# Reshaping a nanobody against UbiX

The surface this nanobody covered was a patch of helices and neighbouring loops, with greasy and charged side chains close together. It belonged to the bacterial flavin prenyltransferase UbiX.

Here is the target: MERSDQPVVVAVTGASGSVYGRRVVTALLSLGHPVHLVFSEAGLATWRHELGEVFEPGSLAPGELRRLLVVHRVDDLFAPIASGSFPHRGMVVAPCSTRTLAAVAGGLSSNLITRAADVCLKERRSLVLVVRETPLSAVHLENMLTVTRAGAMVLPACPGFYHRPRTVDEMVGFVAARALDHVVPGHGLGTVWNPAPAAATAGNVFE

And here is the starting binder: DVQLVESGGGLVQPGGSLRLSCAASESILRWYAMAWYRQGPGEQRELVAVILITLRTFYADSVKGRFTISRDNAKNMVYLLMSNLRPEDTAVYYCNRNPSSPWGQGTQVTVSS

Backbone model:
Amino acid sequence: MERSDQPVVVAVTGASGSVYGRRVVTALLSLGHPVHLVFSEAGLATWRHELGEVFEPGSLAPGELRRLLVVHRVDDLFAPIASGSFPHRGMVVAPCSTRTLAAVAGGLSSNLITRAADVCLKERRSLVLVVRETPLSAVHLENMLTVTRAGAMVLPACPGFYHRPRTVDEMVGFVAARALDHVVPGHGLGTVWNPAPAAATAGNVFE
Amino acid sequence: DVQLVESGGGLVQPGGSLRLSCAASESILRWYAMAWYRQGPGEQRELVAVILITLRTFYADSVKGRFTISRDNAKNMVYLLMSNLRPEDTAVYYCNRNPSSPWGQGTQVTVSS
Repeated sequence: MERSDQPVVVAVTGASGSVYGRRVVTALLSLGHPVHLVFSEAGLATWRHELGEVFEPGSLAPGELRRLLVVHRVDDLFAPIASGSFPHRGMVVAPCSTRTLAAVAGGLSSNLITRAADVCLKERRSLVLVVRETPLSAVHLENMLTVTRAGAMVLPACPGFYHRPRTVDEMVGFVAARALDHVVPGHGLGTVWNPAPAAATAGNVFE
Repeated sequence: DVQLVESGGGLVQPGGSLRLSCAASESILRWYAMAWYRQGPGEQRELVAVILITLRTFYADSVKGRFTISRDNAKNMVYLLMSNLRPEDTAVYYCNRNPSSPWGQGTQVTVSS
């Protein structure tokens, strides 16, 4: 399988921020990348609550792109993404609950999400955890440090404002683009800081 | 959320051409594959054409070679150029990023002699 045909693994868990998971999956499909998607039970419930709709695979992209999406049950430990021998470009957990963070930190691979995350760590593939929780306890911070030492990227759901977002979609896009940087580099969706050092007509916030 | 407004429909004779436009309310189209759909009288809405962020395109077999989808992200526009129109192309045409997003009003295309 050529690298461009390799899927990205995406998990949606029960932290607030279902929009981040939706944006990551829709962007990957809209870029033409195959996606393997898994929801935790809490992730499905939070999705329905926050987005006002029951998840349907057809809701994420136009018709031809639906064939790029494979959805797995969280209890299916025989799914391909449970094995290190199944090649993929890395994994994004968006949002990542503190429960999932703790399970990854402790090596507790009791479901497909935590097993696929463990596979990323042992195979040294990109694992991006879009953690959403506020405030953070010492336990949460220690778990974040633990997964970082193990090779995961802790990417909190903390959108920046220096590009002056006008909409929730732009704020969601900021976080999603940063997550995508680590699984599909060169995607072109990110916010680029472009100071204008020579032109007096363009404002530079840092001057 | 993003509002999509379709325009450019009308009455044409068989063999004629039309160019449909889809305007977005915000400059976020660069994040989405976009598609044109159509719904004939008493029919289900069907996919007509898709354009990816990468500009790769896909077409329903019934319109291949006659229709061209394009996009202009700077103008927040998606287009459908329809050539060699047939009576069976008569439908309300819609653009959308996926079937679960809110639909616009559409634009009527009628092909009759």

We count residues sequentially along each chain, without antibody numbering. Every structure and effect here came from prediction, and real binding may differ.

## N98F

The N98F candidate looked like a much worse binder than the running best, our starting design. In CDR3, Asn98 had hydrogen-bonded to the backbone of target Ser59. Phenylalanine lay against target Thr26, Leu29, Pro62 and Leu65 instead, while the binder shifted and lost several CDR1 contacts. Perhaps the rigid ring fitted only at the expense of its neighbours.

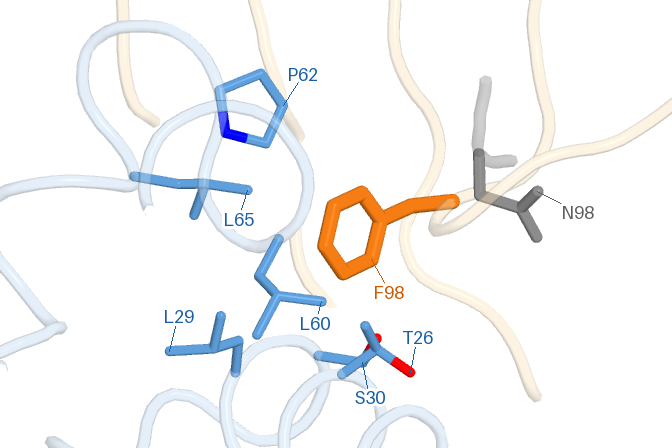
N98F near target Thr26, Leu29, Pro62 and Leu65, with the old binder overlaid on the new pose, the old side chain gray, the new orange and the target blue. In every panel, a dashed line is a polar contact in that particular model; the text counts only contacts that most of the models share.

## I53V

With I53V, the binder was expected to bind less tightly. This CDR2 residue kept its backbone hydrogen bond to target Ser30 and its contact with Leu31, but no longer reached Leu189. Valine, one carbon smaller, probably covered too little of that greasy patch.

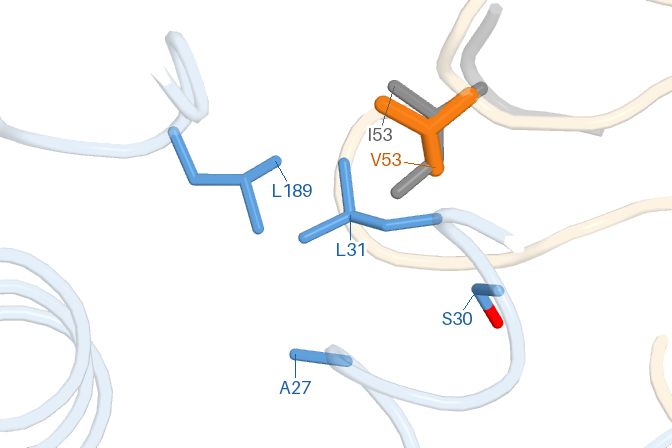
I53V beside target Ser30, Leu31 and Leu189.

## V50L and F58Y

These CDR2 substitutions were expected to leave the complex about as stable as before. Leu50 added target Leu65 to valine's contact with Pro62, while Tyr58 lost phenylalanine's contact with target Glu64. Gains and losses may have cancelled, and we stayed with the starting design.

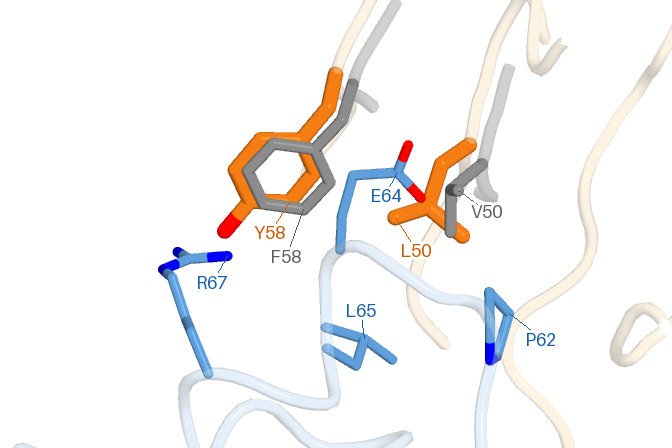
V50L and F58Y near target Pro62, Glu64 and Leu65.

## R30S and I53L

This pair improved the predicted affinity and became the running best. In CDR1, serine gave up arginine's hydrogen bond to the backbone of target Leu189. Leu53 still held target Ser30 and Leu31, though it too lost Leu189. Elsewhere, binder Tyr32 settled against target Thr26, and binder Ser100 took over the hydrogen bond to Ser59. These exchanges did not clearly explain the gain, and neither substitution could claim it alone.

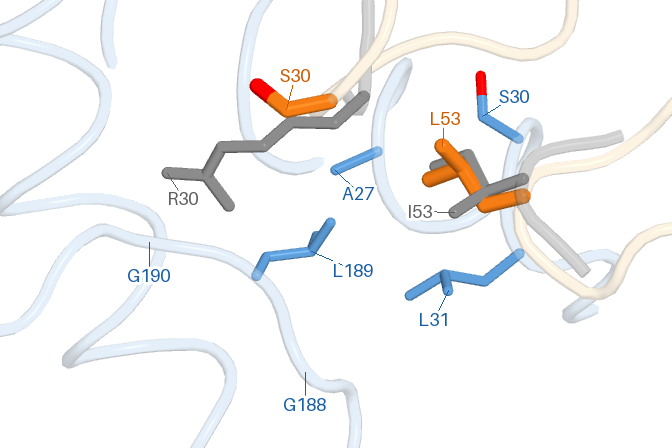
R30S and I53L near target Ser30, Leu31 and Leu189.

## Y32R

Now, when it came to Y32R, predicted binding got much worse. Tyr32, in CDR1, had rested on target Thr26 and hydrogen-bonded to Arg23. With arginine, the binder could not be placed reliably. Losing the ring and bringing positive charge near target Arg23 were both plausible causes.

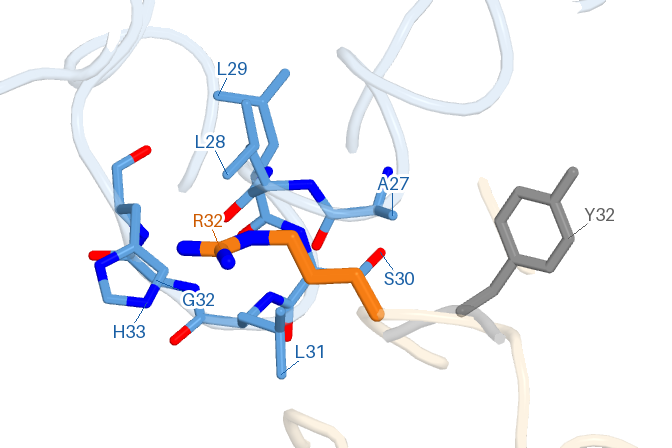
Y32R, laid onto the earlier design's pose, near target Ala27, Leu29, Ser30 and Leu31.

## L53Y and R97L

This candidate looked like a worse binder than the running best. Tyr53 kept leucine's contacts, reached target Leu189 and hydrogen-bonded to the backbone of Gly188. In CDR3, Arg97 had only grazed target Pro62, and leucine found no lasting partner. Binder Tyr32 also lost its bond to target Arg23. So a better-connected position 53 did not guarantee a better design.

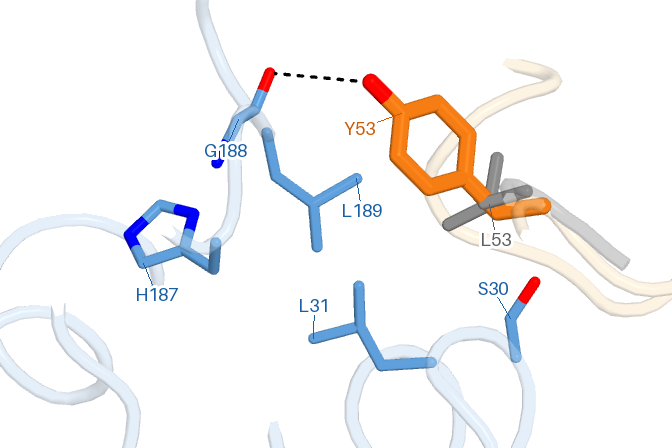
L53Y beside target Ser30, Leu31, Gly188 and Leu189.

## W31Y

With W31Y, the binder was expected to bind far less tightly. Trp31, in CDR1, had nestled among target Arg23, Ala27, Gly173, Ala176, Ala177 and Leu189. Tyrosine left the binding geometry uncertain. Those small alanines and glycine presumably made room for a broad indole, which a smaller ring with a hydroxyl could not replace.

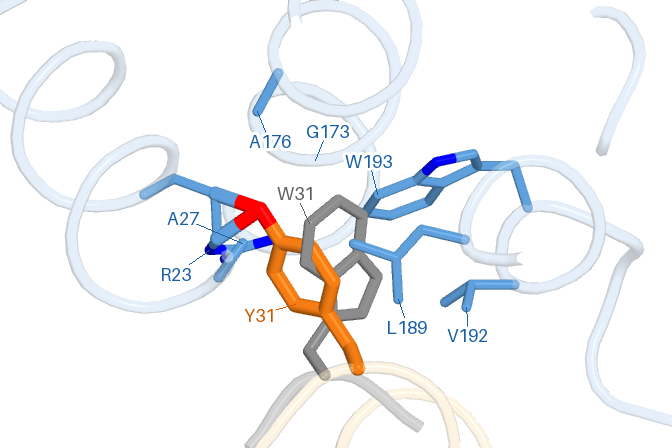
W31Y among target Arg23, Ala27, Gly173, Ala176 and Leu189.

## P99E

P99E was expected to strengthen the complex, and it joined the running best. Proline, in CDR3, had simply leaned on target Ser59. Glutamate lay against target Pro62, hydrogen-bonded to the backbone of Gly63 and formed a salt bridge with Arg66. Binder Leu53 also reached target Leu189. Complementary charge probably helped, as might freeing the loop from proline.

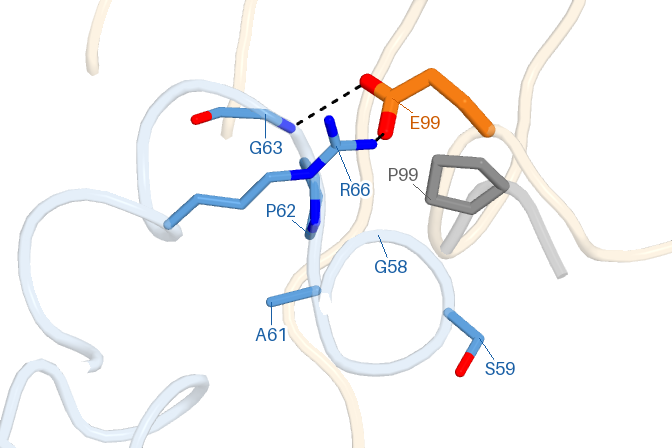
P99E near target Ser59, Pro62, Gly63 and Arg66.

## T54A and E99Q

Together, these substitutions sharply weakened the predicted affinity, and no dependable pose emerged. Thr54, in CDR2, had only brushed target Leu31, whereas Glu99 had supplied the salt bridge to target Arg66. Neutral glutamine cannot make that bridge, so it was the likelier cause, though alanine may have contributed.

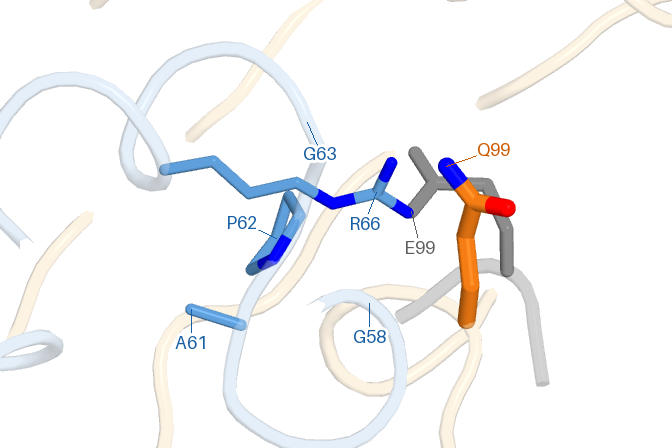
E99Q, laid onto the earlier design's pose, near target Pro62, Gly63 and Arg66.

## L53Q

As for L53Q, predicted binding got much worse. Leucine had covered target Ser30, Leu31 and Leu189, and with glutamine the binder had no convincing placement. A polar amide was presumably a poor partner for those target leucines.

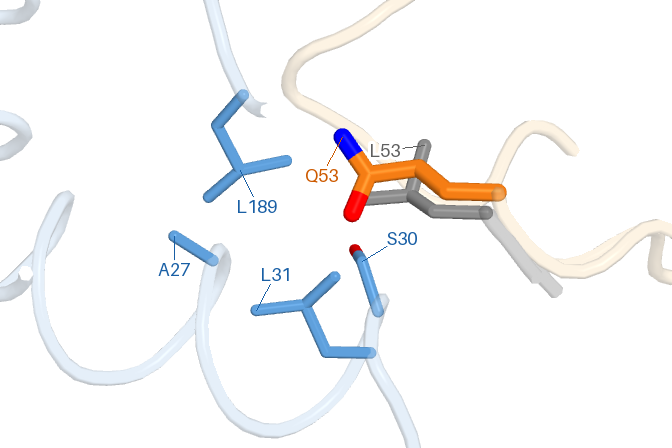
L53Q beside target Ser30, Leu31 and Leu189.

## L53A and N98G

This candidate looked like a far worse binder than the running best. Ala53 kept the backbone bond to target Ser30 but lost Leu31 and Leu189. Gly98 gave up asparagine's bond to target Ser59 and only skimmed Ala61 and Pro62. Both substitutions removed packing, so either could have been responsible.

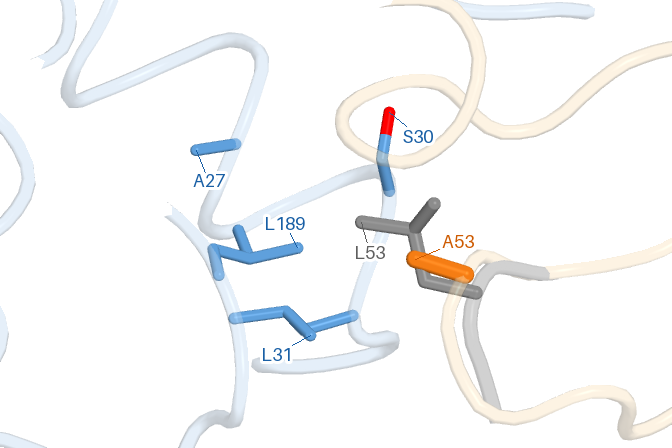
L53A near target Ser30, Leu31 and Leu189.

## N98R

With N98R, the binder was expected to bind much less tightly. Asparagine had fitted against target Ser59 and Ala61, but arginine left the complex without a trustworthy arrangement. Its length, or its charge near target Arg22, may have been hard to accommodate.

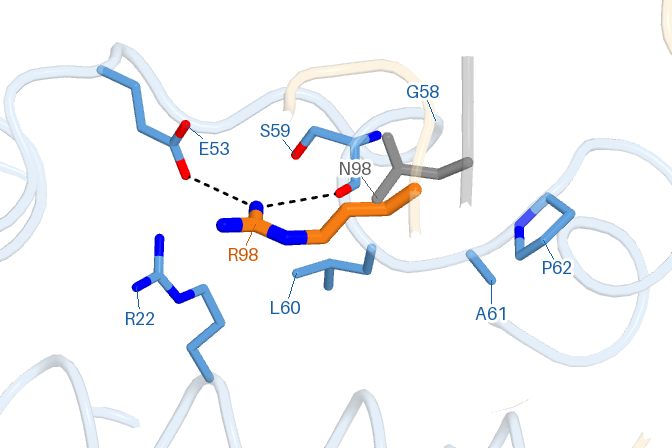
N98R near target Arg22, Ser59, Ala61 and Pro62.

## E99K and S100D

These CDR3 substitutions were expected to weaken the complex greatly. Lys99 touched only target Gly58, abandoning glutamate's contacts with Pro62, Gly63 and Arg66. Asp100 stayed on target Ser59 and added a hydrogen bond, but sat close to Glu56. Both new charges seemed ill matched to their surroundings.

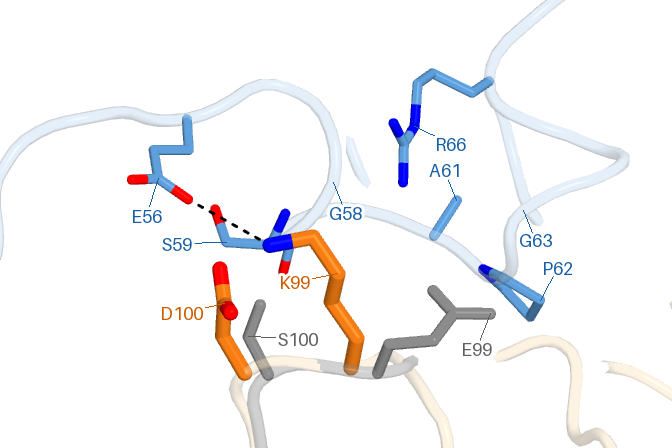
E99K and S100D near target Glu56, Gly58, Ser59 and Arg66.

## R56K and N98D

This pair left the predicted affinity about where it was, and we did not keep it. Position 56, in CDR2, had no stable target contact with either side chain. Asp98 still lay against target Ser59 and Ala61 but lost the hydrogen bond, suggesting that this bond was dispensable.

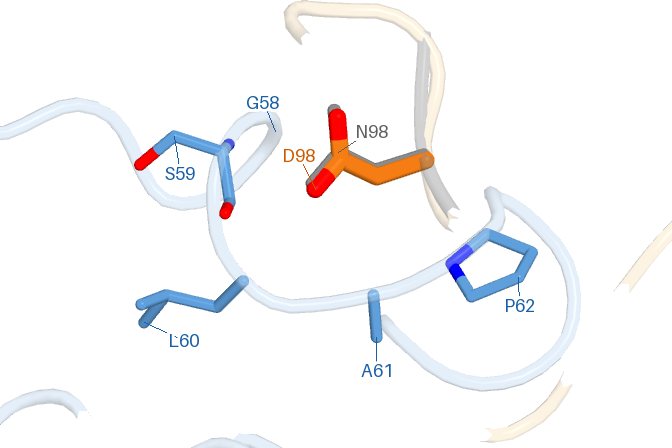
N98D beside target Ser59 and Ala61.

## Y32F and N98L

Here predicted binding got better, and the candidate became the running best. Tyr32 had by then only light target contacts, whereas Phe32 pressed against target Arg23. Leu98 left target Ser59 and Ala61 for Thr26, Leu29, Pro62 and Leu65. The binder shifted, and its Ser30 made a backbone hydrogen bond with target Gly190.

Remember that Phe98 had reached the same residues and fared badly. Leucine may have fitted more comfortably, but the background differed and Y32F came with it, so the credit remained shared.

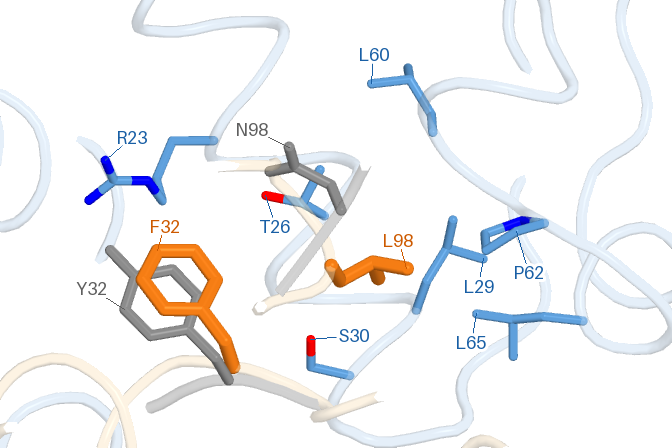
Y32F and N98L near target Arg23, Thr26, Leu29, Pro62 and Leu65, with the old binder overlaid on the new pose.

## What this target wanted

The best design overall carried R30S, Y32F, I53L, N98L and P99E. It was predicted to bind far better than the start, with a confidently modelled interface.

Here is its sequence: DVQLVESGGGLVQPGGSLRLSCAASESILSWFAMAWYRQGPGEQRELVAVILLTLRTFYADSVKGRFTISRDNAKNMVYLLMSNLRPEDTAVYYCNRLESSPWGQGTQVTVSS

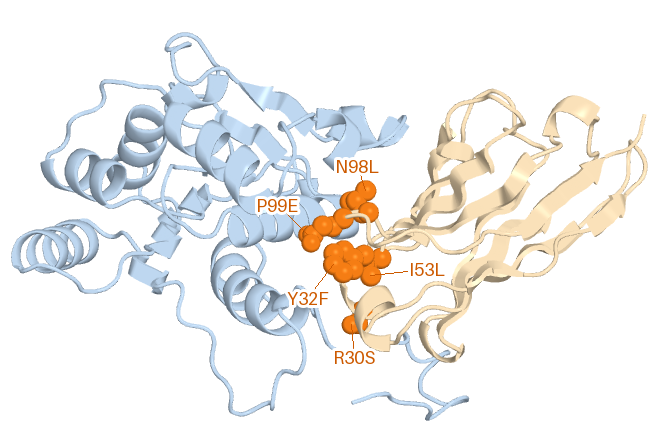
The final complex, with the target pale blue, the binder pale orange and the side chains that differ from the start as orange spheres.

The predictions favored tryptophan at binder position 31, against target Ala27, Gly173, Ala177 and Leu189, with an uncharged aromatic at 32 beside Arg23. At 53 they favored a medium-sized hydrophobic side chain such as leucine, covering target Leu31 while its backbone bonded to Ser30. Leucine at 98, in the company of Phe32, suited the patch around target Leu29, Pro62 and Leu65.

They also favored glutamate at 99. In the final pose it paired with target Arg22 and Arg23 in place of Arg66, so its charge may have mattered more than any one partner. Binder Arg97, meanwhile, formed a salt bridge with target Asp169.

What they disfavored was tyrosine at 31, arginine at 32 or 98, phenylalanine at 98 in the starting design, and a smaller or polar side chain at 53. Both candidates that gave up the negative charge at 99 also fared badly, though each carried another substitution.